The starting design was an 80-residue helical minibinder set against a CS domain from Cyclophyllidea.

Target sequence: MASSSSSYTPPYAFISTENDIEYTIQIPDLKIVKKLFGPNLSDNGKIDCEIMETGFKFNFIGSKDLTGKNYTLFVSNFPSKINPCKSSWKPRNGAVDVRLRVSDNPKEVEAKLREERLIEEPEPTE

Starting binder sequence: QEEEEEEEEEFLELLEALFAAQGTASERLRRMWESFQQSLRRAREQMRKKGKPTEAERRFLRSFMLNMYQNIMYYARRNQ

Here is the predicted structure of the unmutated complex.
């Protein structure tokens, strides 16, 4: 029997800071394993995040107690050029933070983000 | 601060009414709403345990709710 899983838009927030736009992507029950060296890893899913000059792509595939909880947040046509080299992302329990270094005034960028939904929605497959 | 809390409660009530008006027309919206409610409940409980929310926490909640509003309206238009 073939199975397919759909990916959904997670709840999120964004705020402006001195030089950045900071997204917080909420993944209820996300568990992060602390490591002495290297990145912290998710205990109950796989996180992929790619930061680009035009936006970012976030993908999460749940496992264990989050099996079937798959999330995608694909922000495109971002209203300011992002510097990927000065941007970062970091998981923590319950959330993933994405810090985007922007080339314009972050308060003005935040205002533009309020004007239009920039999220690409994945189309479900038949 | 009490005024800000009242504004947040009023906005949450608006979001609940807007979501209810959409019914179950979109499975994607329903799942996003369930995750939103779970995350919002936990954030507000943590803020109560710590006492009065900070300005940063209120900015987060406001952004969180505004994004949900934007998505409810997006799915409402898409289902027309």
């Amino acid at each position: 029997m073939a199975s397919s899983s759909s990916s959904y838009t997670p709840p999120y927030a964004f705020i402006s800071t001195e030089n950045d736009i900071e997204y917080t992507i909420q993944i209820p029950d996300l568990k992060i394993v602390k490591k002495l060296f290297g990145p912290n890893l998710s205990d109950n899913g796989k996180i992929d995040c790619e930061i680009m000059e035009t936006g970012f792509k976030f993908n999460f595939i749940g496992s264990k107690d989050l099996t079937g909880k798959n999330y995608t947040l694909f922000v495109s046509n971002f209203p300011s050029k992002i510097n990927p080299c000065k941007s970062s992302w970091k998981p923590r329990n319950g959330a993933v933070d994405v810090r985007l270094r922007v080339s314009d005034n972050p308060k003005e960028v935040e205002a533009k983000l309020r004007e239009e939904r920039l999220i690409e929605e994945p189309e479900p497959t038949e | 601060q009490e005024e800000e809390e009242e504004e947040e409660e009023e906005f949450l009530e608006l979001l609940e009414a807007l979501f209810a008006a959409q019914g179950t027309a979109s499975e994607r919206l329903r799942r996003m709403w369930e995750s939103f409610q779970q995350s919002l409940r936990r954030a507000r409980e943590q803020m109560r345990k710590k006492g009065k929310p900070t300005e940063a926490e209120r900015r987060f909640l406001r952004s969180f709710m505004l994004n949900m509003y934007q998505n409810i309206m997006y799915y409402a238009r898409r289902n027309q």

All structures and effects described here were computed, and none was measured by experiment.

The binder sat on the target through its second and third helices. Helix 2 followed mostly loops, with Arg28, Arg31 and Met32 along the target's Ser7 to Tyr12 stretch and Arg42 paired with target Asp29. Helix 3 lay against the target strand from Tyr12 to Ser16 and continued past target Arg114, Arg117 and Glu121. This design was the first baseline, the best design so far, on which a variant was built and against which it was judged.

Next to the baseline, the Gln70Met variant was predicted to bind far worse. Gln70, on helix 3, had rested against target Arg117, and with methionine there the binder could not be placed reliably. A polar side chain probably suited this charged patch better than a hydrophobic one.

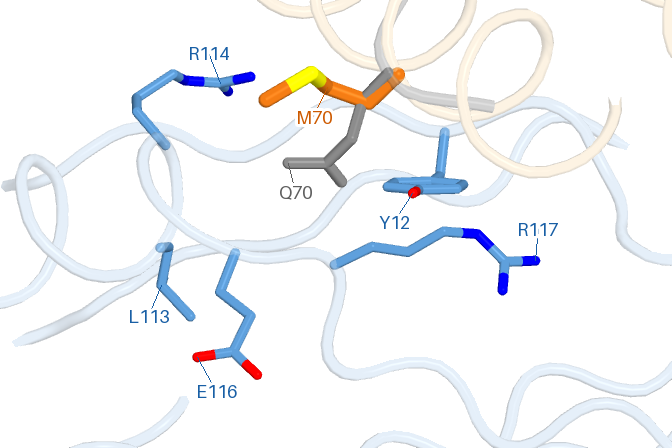
Gln70Met near target Arg114 and Arg117, with the old side chain in gray, the new one in orange and target residues in blue. These views use one predicted model apiece and draw its polar contacts as dashes; some don't hold up in repeat predictions, and the text doesn't count them.

The Gln22Val + Met32Glu + Gln38Arg + Gln70Glu variant was expected to bind on par with the baseline. Position 22, on helix 1, made no lasting contact in either form. Glu32 gave up methionine's contact with target Tyr12 but met Tyr8 and hydrogen-bonded to the Thr9 backbone. Arg38 exchanged packing on target Pro28 for a salt bridge to Asp29, while approaching the like charge of target Lys69. Glu70 only grazed target Arg117. Gains and losses may have cancelled, and the substitutions were not kept.

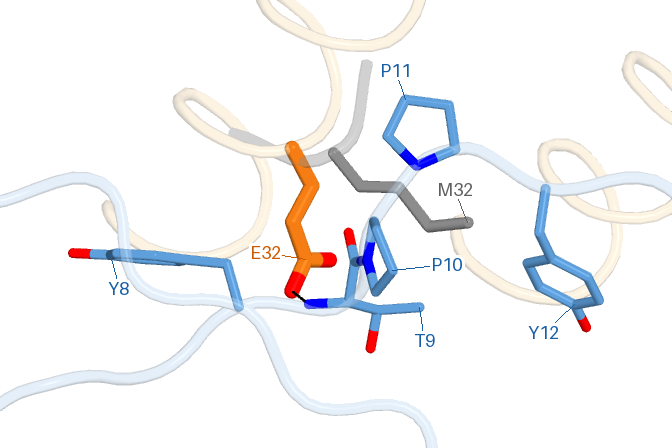
Met32Glu beside target Tyr8, Thr9 and Tyr12.

Given Tyr74Arg, the model expected greatly diminished binding. The tyrosine, late in helix 3, had lain against target Arg117, and the variant had no dependable bound structure. Replacing an aromatic partner for that arginine with another positive charge plausibly introduced repulsion.

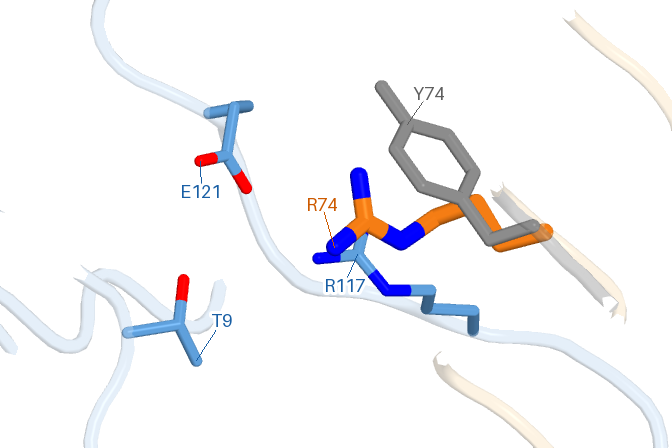
Tyr74Arg beside target Arg117 and Glu121.

Ser63His was computed to be highly unfavorable for binding. This helix 3 serine had touched target Ala13 and hydrogen-bonded to both Arg114 and the Phe14 backbone. No convincing complex emerged with histidine, whose ring was probably too large for a site so close to the strand.

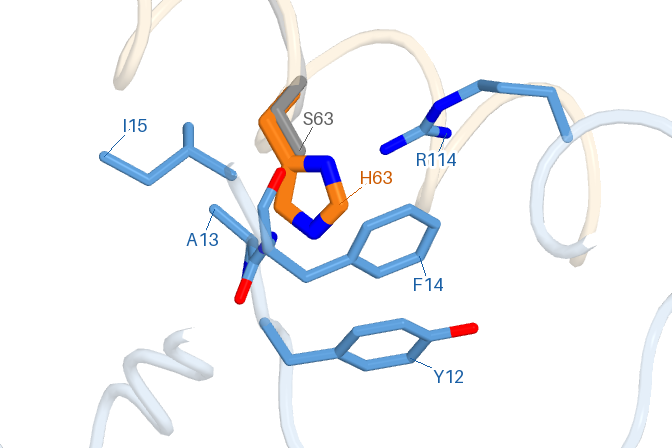
Ser63His near target Ala13, Phe14 and Arg114.

Once Asn71Ile was made, the binder was predicted to grip the target far more loosely. Asn71, on helix 3, had formed hydrogen bonds with target Tyr12 and Arg117. Isoleucine's branched, nonpolar side chain could supply neither, which may explain why the binder's placement became uncertain.

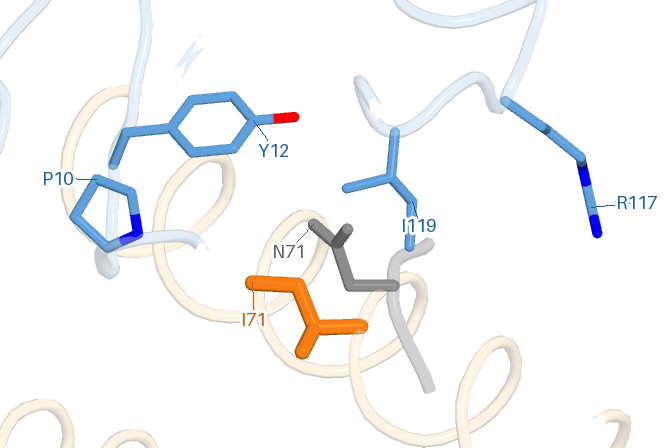
Asn71Ile with target Tyr12 and Arg117.

Compared with the baseline, Arg28Trp + Arg59Gln + Gln70Glu + Asn71Thr bound far worse in the model. Arg28 had linked the target's Ser7 backbone, Tyr8 and Glu121, while Arg59 had held target Ile15 and the Ser16 backbone. Gln70 and Asn71 had both met target Arg117. The variant gave no trustworthy structure, and the loss could not be assigned to any one substitution.

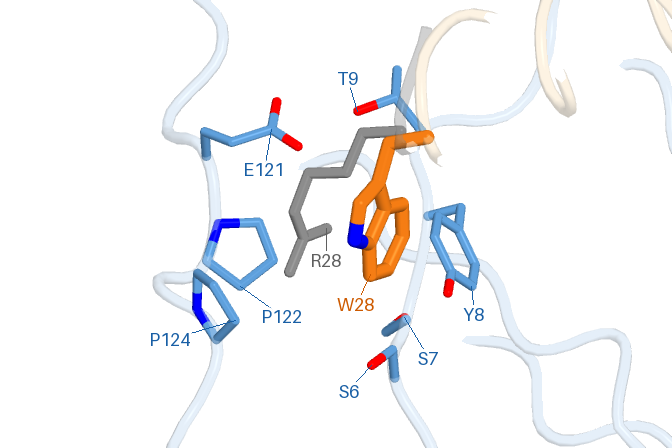
Arg28Trp near target Ser7, Tyr8 and Glu121.

The Arg28Leu + Arg31Trp + Met32Ile + Gln70His variant was expected to show much weaker binding than the baseline. It changed three helix 2 residues along the target's Ser7 to Tyr12 stretch, plus a neighbor of target Arg117, and no clear binding mode remained. Leucine could not preserve the salt bridge to target Glu121, although the other substitutions may have mattered as much.

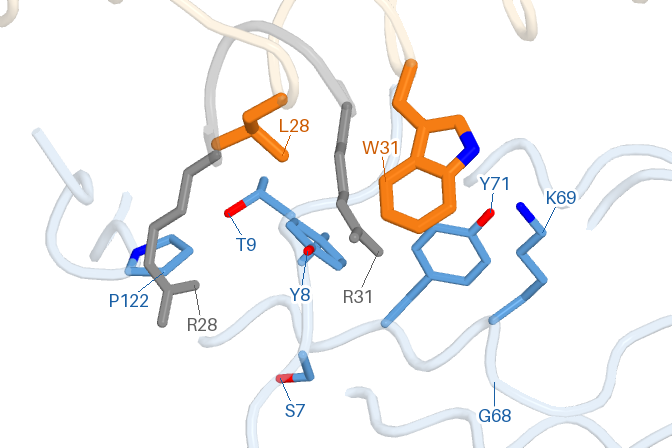
Arg28Leu and Arg31Trp near target Ser7, Tyr8 and Thr9.

With Arg42Phe, the model expected diminished binding. The helix 2 arginine had formed a salt bridge with target Asp29, whereas phenylalanine found no stable partner. Binder Met32 also lost its packing, and Asn71 its hydrogen bond, with target Tyr12. The missing charge pair was the most direct explanation, since an aromatic ring offers little to a carboxylate.

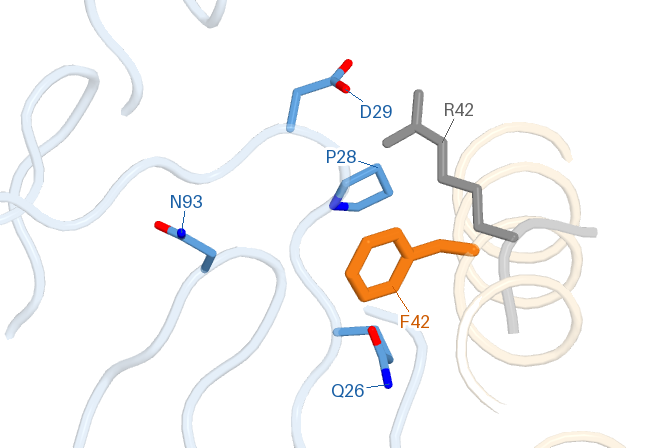
Arg42Phe beside target Pro28 and Asp29.

Phe64Gln was predicted to be strongly unfavorable. From helix 3, the phenylalanine had covered target Pro11, Tyr12, Ala13 and Gln26. With glutamine the model could not settle on a complex, suggesting that this central patch needed a hydrophobic side chain.

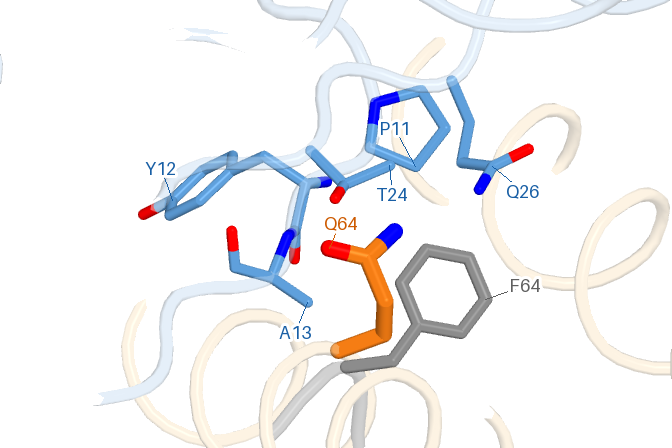
Phe64Gln among target Pro11, Tyr12, Ala13 and Gln26.

With Tyr74Asp in place, the binder was expected to hold the target much more loosely. The ring that had leaned on target Arg117 was gone, and no reliable arrangement took its place. Aspartate might in principle pair with that arginine, but it was perhaps too short, or too near target Glu121.

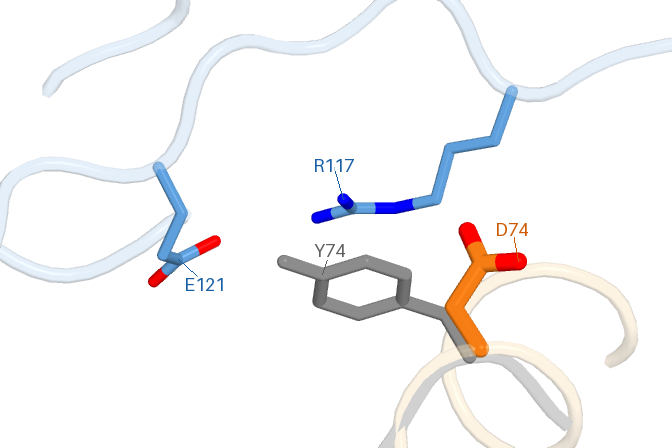
Tyr74Asp with target Arg117 and Glu121.

Against the baseline, the Asn67Trp variant was modelled as binding far worse. Asn67, in the middle of helix 3, had hydrogen-bonded to the target's Tyr12 backbone and Arg114 while touching Phe14. Tryptophan left the binding mode unresolved, probably because its bulky ring could neither fit nor reproduce the amide's bonds.

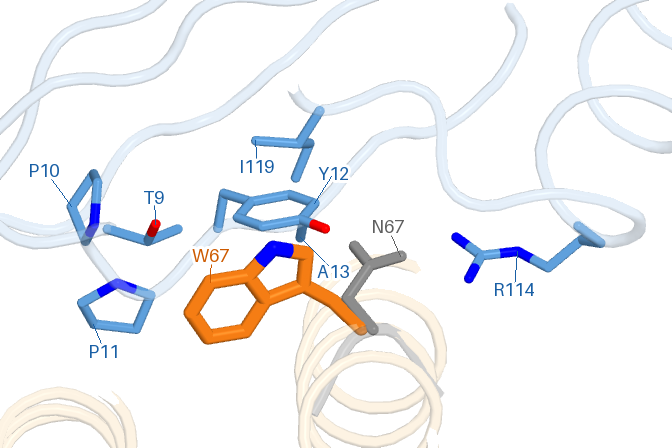
Asn67Trp near target Tyr12 and Arg114.

The Phe64Leu variant was predicted to show stronger binding than the baseline. Leucine kept the contacts with target Pro11 and Tyr12 but released Ala13 and Gln26. Elsewhere, binder Ser39 reached target Pro11 and binder Gln70 bonded to the target's Arg114 backbone, while target Tyr12 lost its contacts with binder Met32 and Asn71. A smaller side chain that was still hydrophobic may have let the helices settle more comfortably. This variant became the baseline.

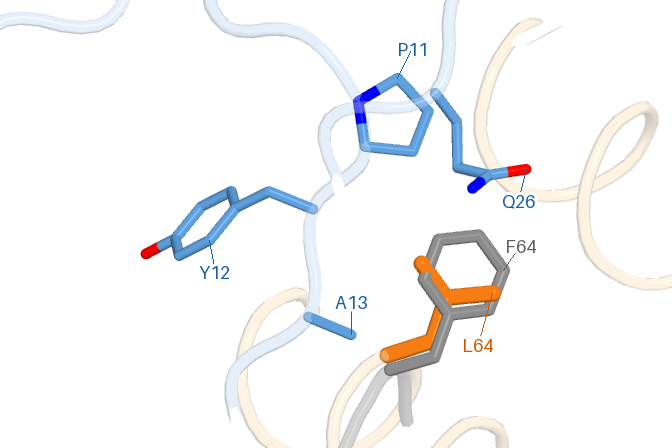
Phe64Leu among target Pro11, Tyr12, Ala13 and Gln26.

Given Gln70Asp, the model expected essentially unaltered binding. Glutamine's packing on target Arg117 and its hydrogen bond to the Arg114 backbone gave way to a salt bridge with Arg114. The exchange appeared roughly even, and the baseline kept Gln70.

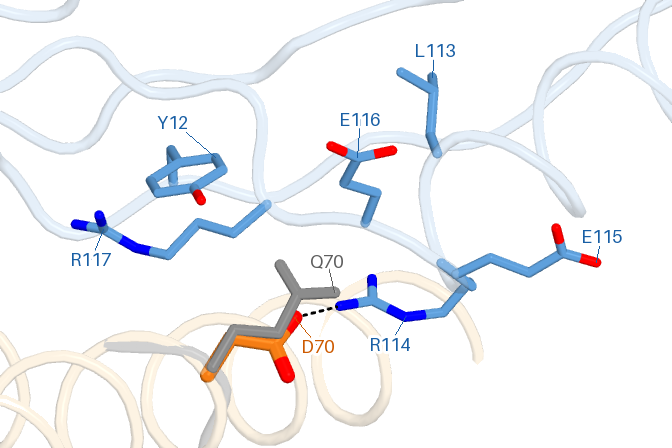
Gln70Asp beside target Arg114 and Arg117.

Tyr74Asp, now made in the Leu64 background, was again computed to be very unfavorable. Here the tyrosine had lain across both target Arg117 and Glu121, and without it the binder had no well-defined position. Since both charges had fared badly at this site, the ring's broad surface was probably what counted.

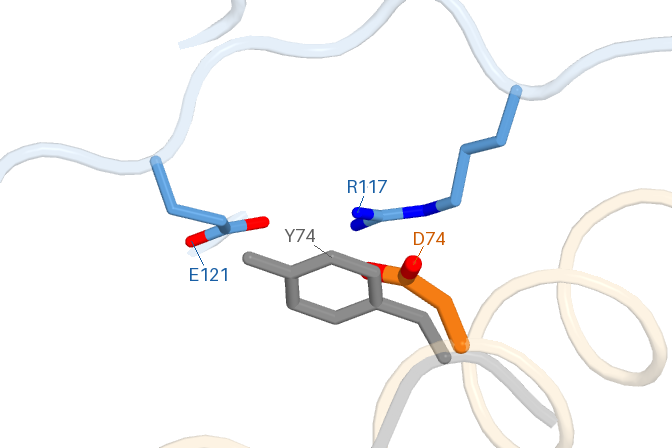
Tyr74Asp near target Arg117 and Glu121.

Once Ser39Val was made, the binder was predicted to grip the target more tightly. The helix 2 serine had touched target Pro11 and Gln26, and valine retained both while adding Pro28. Its methyl groups likely suited the nonpolar proline rings better than a hydroxyl did. Val39 joined Leu64 in the baseline.

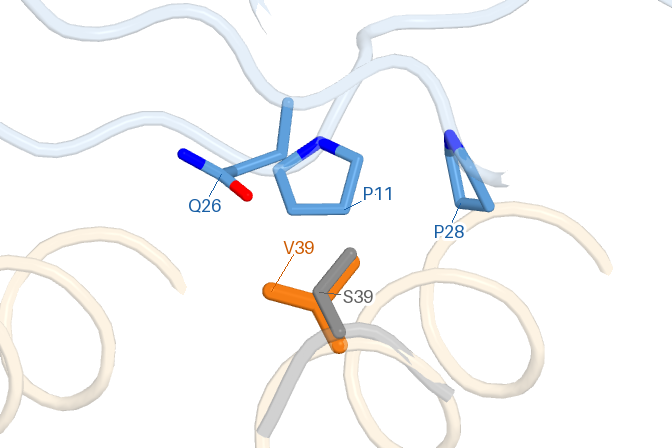
Ser39Val with target Pro11, Gln26 and Pro28.

Next to that baseline, Glu10Ala + Arg31Ile + Arg48Lys + Gln70Asp was predicted to bind better. Positions 10, on helix 1, and 48, on helix 2, had no persistent target contact before or after. Ile31 lay on target Tyr8 as arginine had, and Asp70 traded contacts with target Arg117 and the Leu113 and Arg114 backbone for a salt bridge to Arg114. Binder Glu27 gained packing and a hydrogen bond with target Tyr8, and Met32 reached target Pro10, although Val39 lost target Pro11. Gln70Asp alone had been neutral earlier, so the closer fit around Tyr8 may have contributed, but no single substitution could be credited. All four were kept.

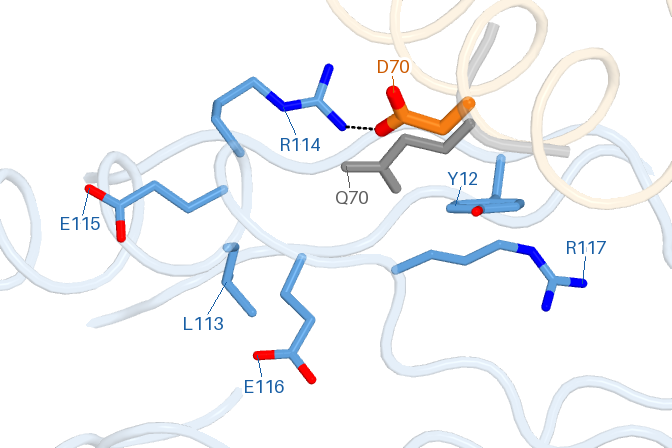
Gln70Asp near target Leu113, Arg114 and Arg117.

The best design overall therefore carried Glu10Ala + Arg31Ile + Ser39Val + Arg48Lys + Phe64Leu + Gln70Asp. It was predicted to bind far better than the starting design, with a confidently modelled interface.

Final binder sequence: QEEEEEEEEAFLELLEALFAAQGTASERLRIMWESFQQVLRRAREQMKKKGKPTEAERRFLRSLMLNMYDNIMYYARRNQ

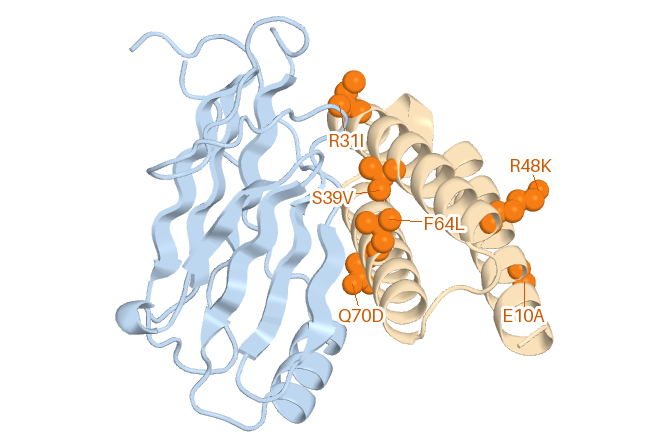
The final complex, with the target in pale blue, the binder in pale orange and side chains that differ from the start as orange spheres.

Taken together, the predictions favored a binder with compact hydrophobic residues at the center: Leu64 against target Pro11 and Tyr12, and Val39 against target Gln26. Along helix 3 they favored small polar side chains, with Ser63 and Asn67 bonding to the target strand's backbone and Asn71 to target Tyr12 and Arg117. Position 70 accepted glutamine or an acidic residue near target Arg114, while position 74 did best as tyrosine over target Arg117 and Glu121. On helix 2, the model favored Arg42 opposite target Asp29. Arg28 opposite target Glu121 also seemed worth keeping, though it was only ever changed alongside other residues. The changes to avoid, by these predictions, were bulky rings at 63 or 67, hydrophobic replacements at 42, 70 or 71, a polar residue at 64, and a charge of either sign at 74.